Scientist: The surface the binder covers is on Vsp, a protein from Borrelia, and the sequence here may be only part of it. It is a mixed patch: helices offer leucines, valines and alanines between charged residues, and a short stretch of strand and loop adds glycines, serines and several lysines. Every structure and every effect on binding we discuss is computed; none is measured. "The template" means the running best design.
The target: MEFLGKVKEVHTLVKLVDELAKAIGKKIDANGSLAAEVGQNGSLIAGVYSVILAVNTKLKGLETTDNISDKLKREIVAVETEGKTFFDKLKSGNVELGKKDASDDDTKKAIDRIGKKDGDKGVAELIKLNTAIDALLKLAIDAIEASIGELTVKSAVSNN
The starting binder, our first template: DIKEFIKLIQEFQEKIIDEIPKILEKKEEDDDDEDSKEEIKKKFKNMKEDFEDFKEENKEELKKYEDSDEVEILYDSPMFILQAVFKIVFDEQ

Predicted starting complex, target first:
């Protein structure tokens, strides 16, 4: 239960990047709403950075979980690899992405996996991270459900 | 110095980010309950207030480093994170 909850936290944070990508070319006005501001995406990208740093930290914490299967451990490592790859790709584009006036085009290629699926500044790596965390979540859920089913069968047999 | 202030901003960002899964997972589980929706709205307002308090507590340091693009980029980044959470919680497009 605690392990599944931590996997869900990582899954949620990875999916938040898609909502952040909707703010490309936008600023936040006095009312908290999005308003147009072309080509000023540095703070948005820094927000994505901080979310992915948290994801990678939480994934490292998951590696040390006791009493999980080797299959789950391998999948955690797979997600961690994709998280590191995405982070490193953004970092390698720091000239374009790490400035206050990062362009809308460069930012879409980096983080807009839904609207710019062929983006070459991070989107490919973000797609792989999303696929990997979806797989880890499914595997974690399946493992818990299998454990519950086994306990139910053992209880029924013991009562006979 | 500026490195210590950058670290302070980053620690605040971590605090905000750690609360996000708790808010979003609770919304998913209790979406039909009006009292639960009000609790989620309150938690979001508390996060927003924490950010406003952070800005007020550090306004002199912010003025001291106002010419630094690195500080400005990092300082403004929590606003985008909070706005994304707000869209998920309240507007569900």
């Amino acid at each position: 239960m605690e392990f599944l909850g931590k996997v869900k936290e990582v899954h949620t944070l990875v999916k938040l990047v898609d909502e952040l990508a909707k703010a490309i070319g936008k600023k936040i006005d006095a009312n908290g709403s999005l308003a147009a501001e072309v080509g000023q995406n540095g703070s948005l990208i820094a927000g994505v950075y901080s979310v992915i740093l948290a994801v990678n930290t939480k994934l490292k914490g998951l590696e040390t979980t006791d009493n999980i299967s080797d299959k789950l451990k391998r999948e955690i490592v797979a997600v961690e690899t994709e998280g590191k790859t995405f982070f490193d790709k953004l970092k390698s584009g720091n000239v374009e992405l790490g400035k206050k006036d990062a362009s809308d085009d460069d930012t879409k290629k980096a983080i807009d996996r839904i609207g710019k699926k062929d983006g070459d500044k991070g989107v490919a790596e973000l797609i792989k991270l999303n696929t990997a965390i979806d797989a880890l979540l499914k595997l974690a859920i399946d493992a818990i459900e299998a454990s519950i089913g086994e306990l139910t069968v053992k209880s029924a047999v013991s009562n006979n | 110095d500026i490195k210590e202030f950058i670290k302070l901003i980053q620690e605040f960002q971590e605090k905000i980010i750690d609360e996000i899964p708790k808010i979003l997972e609770k919304k998913e589980e209790d979406d039909d309950d009006e009292d639960s929706k009000e609790e989620i709205k309150k938690k979001f307002k508390n996060m927003k207030e924490d950010f406003e308090d952070f800005k007020e507590e550090n306004k002199e340091e912010l003025k001291k480093y106002e010419d630094s693009d690195e500080v400005e980029i990092l300082y403004d980044s929590p606003m985008f994170i909070l706005q994304a959470v707000f869209k998920i919680v309240f507007d569900e497009q």
The first variant is I81L. In the template, I81 on the binder's helix 3 packs against the target's G47 and V51. Keep or toss, binding-wise?

Colleague: Either; predicted binding is unaffected, so the template stays. L81 still reaches the target's G47 but swaps V51 for L20. One greasy side chain of equal size replaces another, which probably explains the tie.

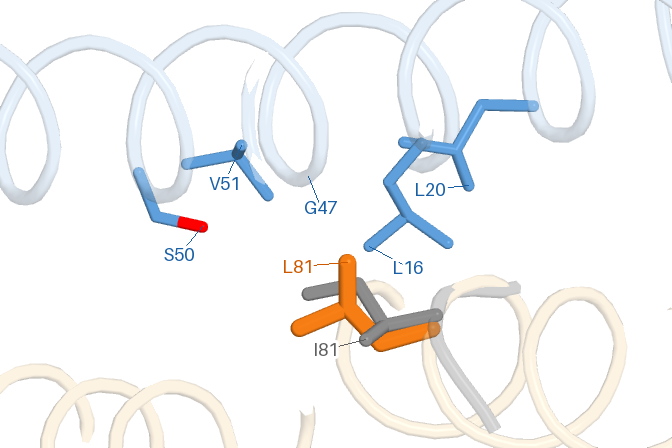
I81L in close-up, with the old binder side chain in gray, the new one in orange, and the target's L16, L20, G47, S50 and V51 in blue. Only one of the repeated predictions is pictured each time, with dashes for its possible hydrogen bonds; the description keeps to bonds found in a majority of the models.

Scientist: Next, E72S/I73L/Q83M, all on helix 3. E72 forms a salt bridge with the target's K100. I73 packs on the target's G42, K99 and K100, and its backbone hydrogen-bonds to S43. Q83 lies on the target's I28 and L34. Does the trio strengthen how the binder holds onto the target?

Colleague: No, binding is predicted to get far weaker, and the template stands. S72 makes only slight contact with the target's S43 and K100. L73 keeps its packing and adds G98, but loses the backbone bond. M83 trades L34 for G32. The lost charge pairing with K100 may matter, since serine is neutral, but the three replacements can't be separated.

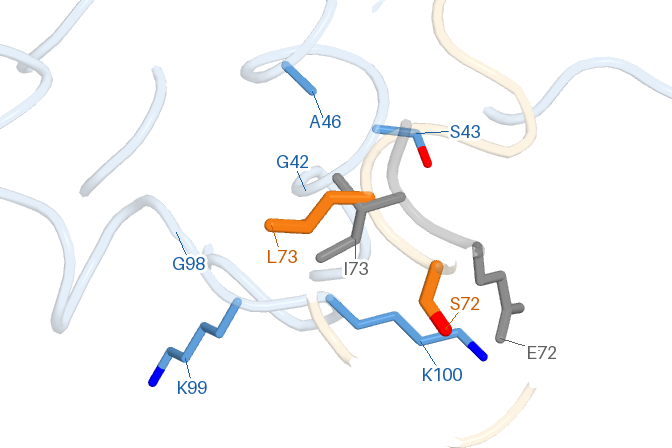
I73L and E72S in close-up, with the target's G42, S43, A46, G98, K99 and K100.

Scientist: Now I73H alone, so the same isoleucine over the target's G42, K99 and K100. Were the binder to carry it, how would it fare against the template?

Colleague: Likely worse, by the prediction, so I73 remains. H73 keeps the backbone hydrogen bond to the target's S43 and the packing on G42, but no longer covers K99 or K100. Histidine is more polar than isoleucine, which may suit this packing spot less.

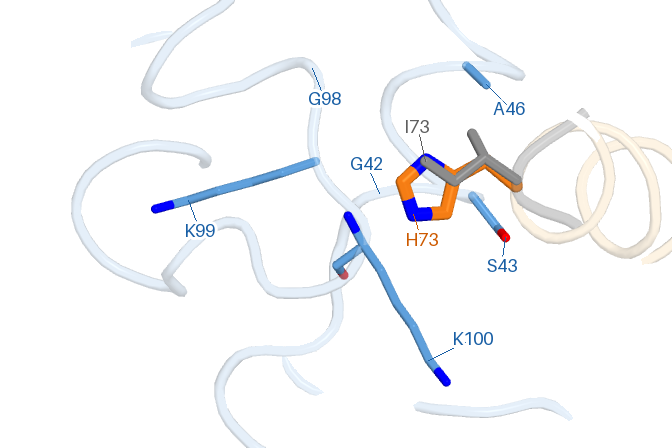
I73H in close-up, with the target's G42, S43, A46, G98, K99 and K100.

Scientist: K87R, then. K87 sits on helix 3 and packs against the target's E19. Is the binder improved by this replacement?

Colleague: It appears so, in the model, and K87R joins the template. R87 forms a salt bridge with the target's E19, hydrogen-bonds to that residue's backbone, and also packs on L34. Both side chains are positive, but arginine can make more hydrogen bonds, a plausible source of the gain.

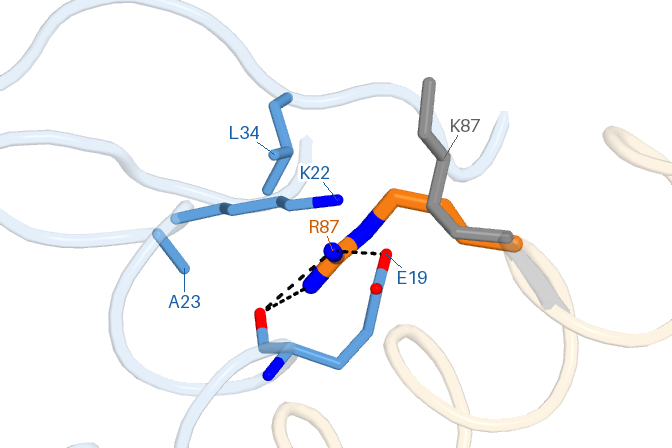
K87R in close-up, with the target's E19, K22, A23 and L34.

Scientist: I81L comes round again, now beside R87. I81 still touches the target's G47 and V51. What does the replacement do to the binder's affinity for the target?

Colleague: Nothing meaningful; affinity is predicted to hold steady, and I81 stays in the template. As before, L81 packs on the target's L20 and G47. The new arginine doesn't seem to change how interchangeable these two side chains are.

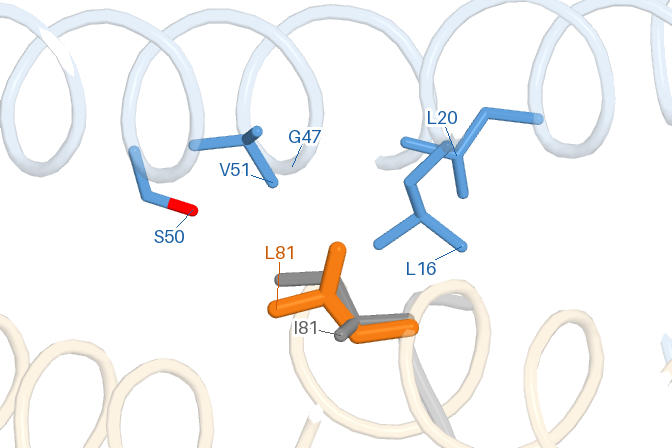
I81L in close-up on the template carrying R87, with the target's L16, L20, G47, S50 and V51.

Scientist: D91R is next, in the loop after helix 3, where D91 has no steady contact with the target. Keep or toss?

Colleague: Either; the predicted binding doesn't move, and the template keeps D91. R91 does form a salt bridge with the target's E19, but it also lies near K22, another positive charge. The attraction and the repulsion may roughly cancel.

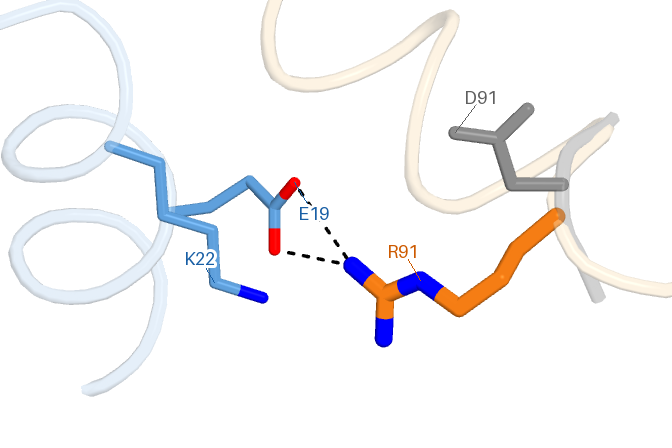
D91R in close-up, with the target's E19 and K22.

Scientist: Over to helix 1, with I17V/I20F/P21R. I17 packs on the target's L13, S50 and V51, I20 on L13 and L16, and P21 on E9 and L13. Does this variant grip the target more strongly?

Colleague: No, the prediction is a much weaker hold, and none of the three is kept. V17 reaches only the target's V51, and F20 only L16. R21 gains a salt bridge with E9 and touches T12, yet sits near the like-charged K58. Lost greasy contact from the smaller V17 may contribute, though the blame can't be divided.

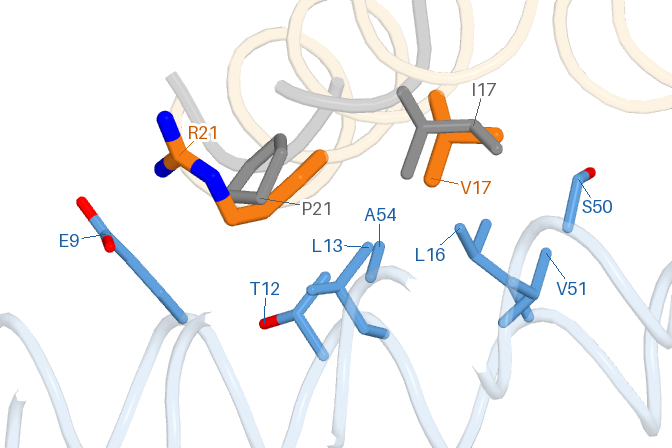
I17V and P21R in close-up, with the target's E9, T12, L13, L16, S50, V51 and A54.

Scientist: Q83A by itself. Q83 now packs on the target's I28 and L34, and its side chain hydrogen-bonds to the backbone of G32. How would the variant fare against the template?

Colleague: Likely on par, as modelled, so Q83 stays. A83 keeps only the packing on the target's I28. Alanine is too small and nonpolar to replace the rest, so those contacts may be worth little here.

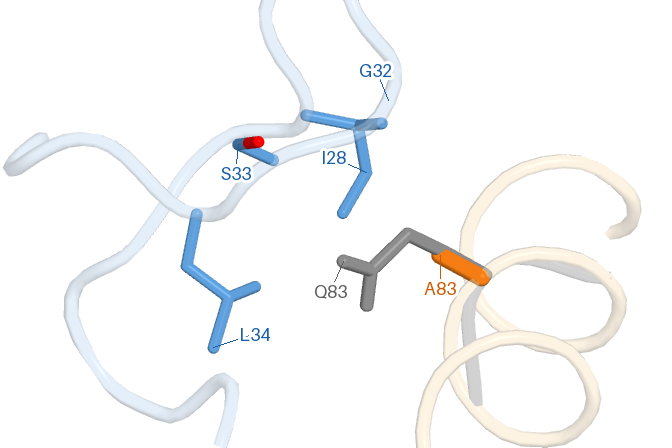
Q83A in close-up, with the target's I28, G32, S33 and L34.

Scientist: E72S/S77H/F80M. E72 pairs with the target's K100, S77 packs on A46, and F80 covers A23, I28, S43 and L44. Is the binder improved?

Colleague: It appears not; binding is predicted to be far worse, and the template is unchanged. S72 loses the salt bridge. H77 gains ground, packing on the target's S43, A46 and G47 and hydrogen-bonding to S50. M80 holds only L44. Losing the phenylalanine's broad aromatic face may hurt, but so may losing the charge at 72.

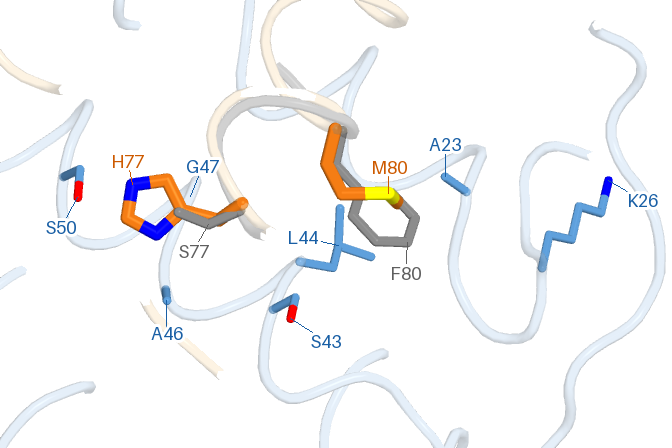
F80M and S77H in close-up, with the target's A23, K26, S43, L44, A46, G47 and S50.

Scientist: D76G/M79E/D91R. D76 only grazes the target's S43, M79 packs on I28, and D91 touches nothing steadily. What happens to affinity?

Colleague: The prediction raises it, and all three replacements enter the template. G76 still grazes the target's S43, E79 has only light contact with I28, and R91 pairs with E19 near K22. Elsewhere, the binder's Q13 hydrogen-bonds to S50 and its D69 pairs with K100. D91R alone changed nothing, and the contacts don't show which replacement, or which combination, brings the gain.

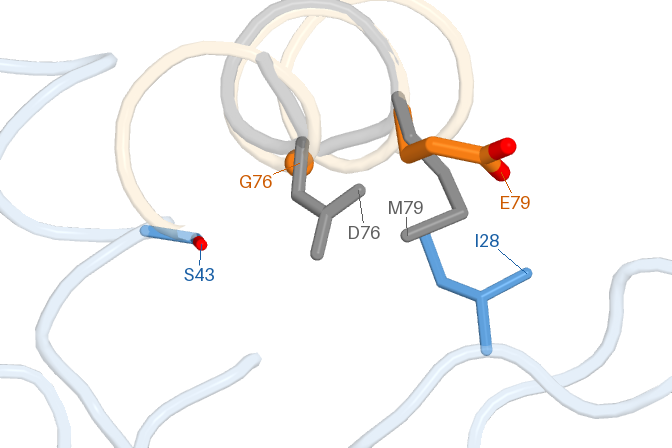
M79E and D76G in close-up, with the target's I28 and S43.

Scientist: I20V/P21F/R87H. I20 packs on the target's L13 and L16, P21 on E9 and L13, and R87 holds E19 by charge and hydrogen bond while packing on L34. Keep or toss?

Colleague: Toss; predicted binding worsens badly, and the template stands. V20 just grazes the target's L13. F21 spreads onto A54 and K58 as well as E9 and L13. H87 still hydrogen-bonds to E19 but loses the salt bridge and L34. Histidine's weaker positive charge may be part of it, though the variant doesn't isolate that.

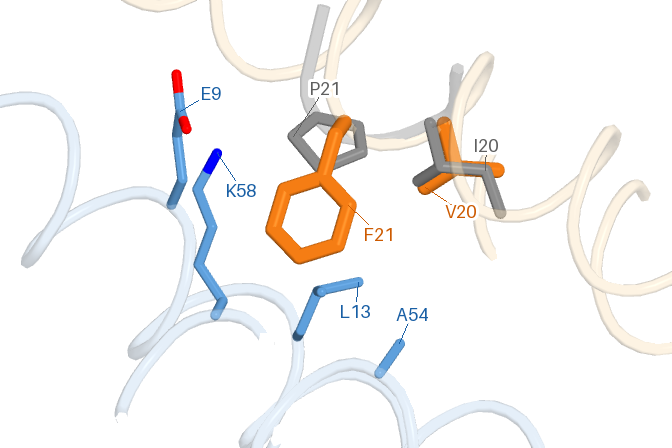
P21F and I20V in close-up, the old binder laid onto the new pose, with the target's E9, L13, A54 and K58.

Scientist: E25V/D31G. E25 on helix 1 packs on the target's K8 and E9 and hydrogen-bonds to the backbone of E9. D31, in a loop, has no steady contact. Does this pair strengthen the hold?

Colleague: Yes, it is predicted to, and both replacements are carried forward. V25 packs on the target's K8, E9 and T12, while G31 still touches nothing. The binder's E29 now pairs with K8. Taking a negative charge away from the target's E9 may help, but the share owed to D31G is unknown.

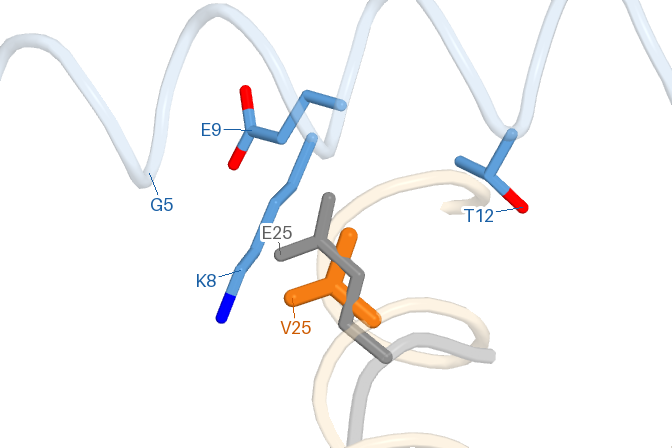
E25V in close-up, with the target's G5, K8, E9 and T12.

Scientist: K26A/Q83F. K26 has no steady contact, and Q83 packs on the target's I28 and L34 with its hydrogen bond to the backbone of G32. How would this variant compare?

Colleague: Likely level with the template, by the prediction, so neither is adopted. A26 touches nothing. F83 keeps the target's I28 and L34 but loses the hydrogen bond, as a nonpolar ring must. With Q83A also neutral, that bond again looks dispensable.

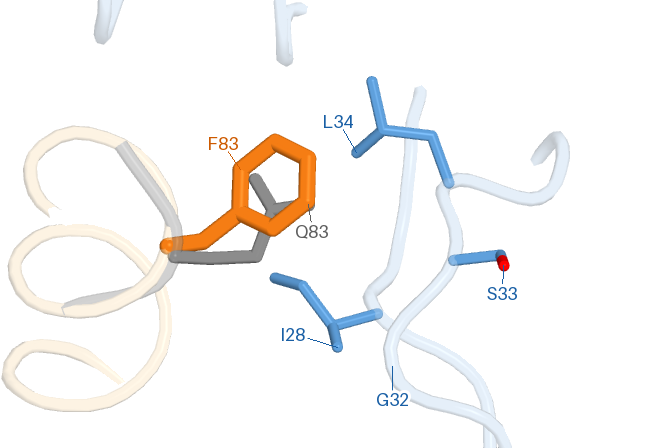
Q83F in close-up, with the target's I28, G32, S33 and L34.

Scientist: P21A/I40A. P21 packs on the target's E9 and L13; I40, on helix 2, is clear of the target. Is the binder improved?

Colleague: It appears not; nothing changes in the prediction, and the template stays. A21 still packs on the target's E9 and L13, and A40 touches nothing. A small nonpolar residue at 21 probably does much the same job as proline.

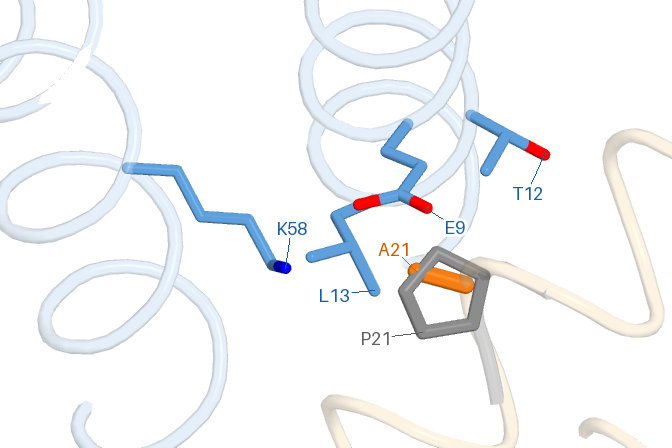
P21A in close-up, with the target's E9, T12, L13 and K58.

Scientist: P21M/S77T. P21 is as before, and S77 packs on the target's A46 while hydrogen-bonding to the backbone of G47. What does this do to affinity?

Colleague: It lowers it, according to the model, and the template is kept. M21 adds the target's K58 to E9 and L13. T77 packs on G47 and hydrogen-bonds to the backbone of S43 instead, giving up A46. Threonine's extra bulk may disturb that snug spot, but either replacement could be responsible.

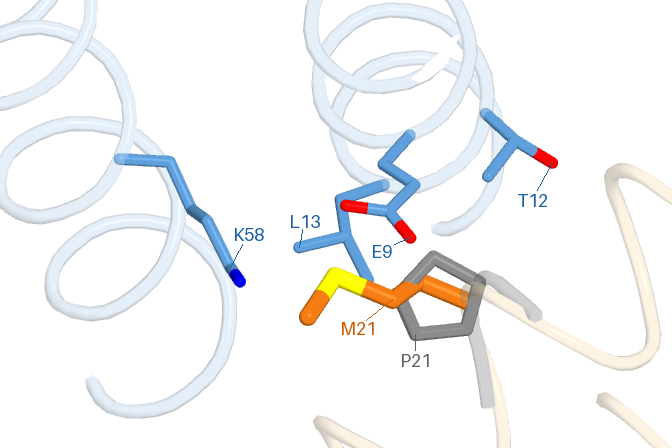
P21M in close-up, with the target's E9, T12, L13 and K58.

Scientist: Last, K22M/L24M/R87Y. The binder's K22 grazes the target's E9, L24 packs on T12, and R87 grips E19 and packs on L34. Keep or toss?

Colleague: Toss; binding is expected to worsen. M22 still only grazes the target's E9, and M24 adds L16 to T12. Y87 keeps L34 but loses E19 altogether. Tyrosine is neutral, so it can't replace the salt bridge, a likely though unisolated cause.

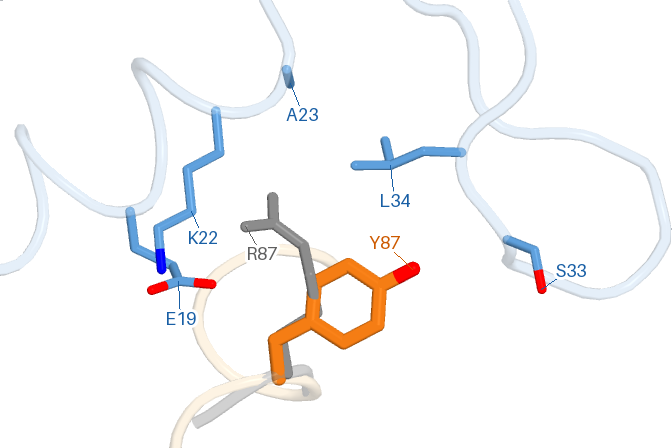
R87Y in close-up, with the target's E19, K22, A23, S33 and L34.

Scientist: So which design is the overall best?

Colleague: The template after E25V/D31G, which also carries K87R and D76G/M79E/D91R. It is predicted to bind far better than the starting binder.
Its sequence: DIKEFIKLIQEFQEKIIDEIPKILVKKEEDGDDEDSKEEIKKKFKNMKEDFEDFKEENKEELKKYEDSDEVEILYGSPEFILQAVFRIVFREQ

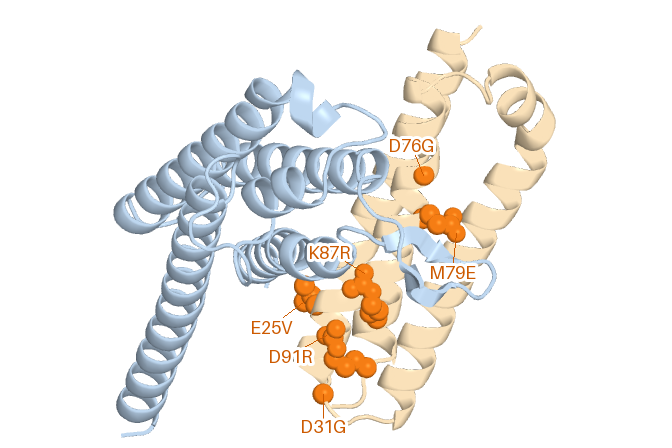
The whole final complex, target in pale blue and binder in pale orange, with the side chains that differ from the start as orange spheres.

Scientist: What does this target want from a binder, then?

Colleague: The predictions favor a greasy core with charges matched around it. On helix 3, position 87 wants arginine for the target's E19; histidine and tyrosine appear only in losing combinations. Position 73 favors isoleucine over histidine, while leucine there is tested only in a losing trio. At 81, isoleucine and leucine serve equally. F80 covers the most target residues, and E72 pairs with K100; I'd keep both, though each is replaced only in company.

Scientist: And helix 1?

Colleague: Keep I17 and I20 greasy, with the same caution about combinations. Position 21 accepts proline or alanine, while arginine, phenylalanine and methionine there all come in losing variants. Valine at 25 is favored, with D31G sharing the credit. Position 83 is forgiving: alanine is neutral, and so is phenylalanine alongside K26A. What to avoid is losing the positive charge facing the target's E19, putting a polar ring at 73, or assuming that an added contact means better binding: R91 gains a salt bridge, yet alone it changes nothing in the prediction.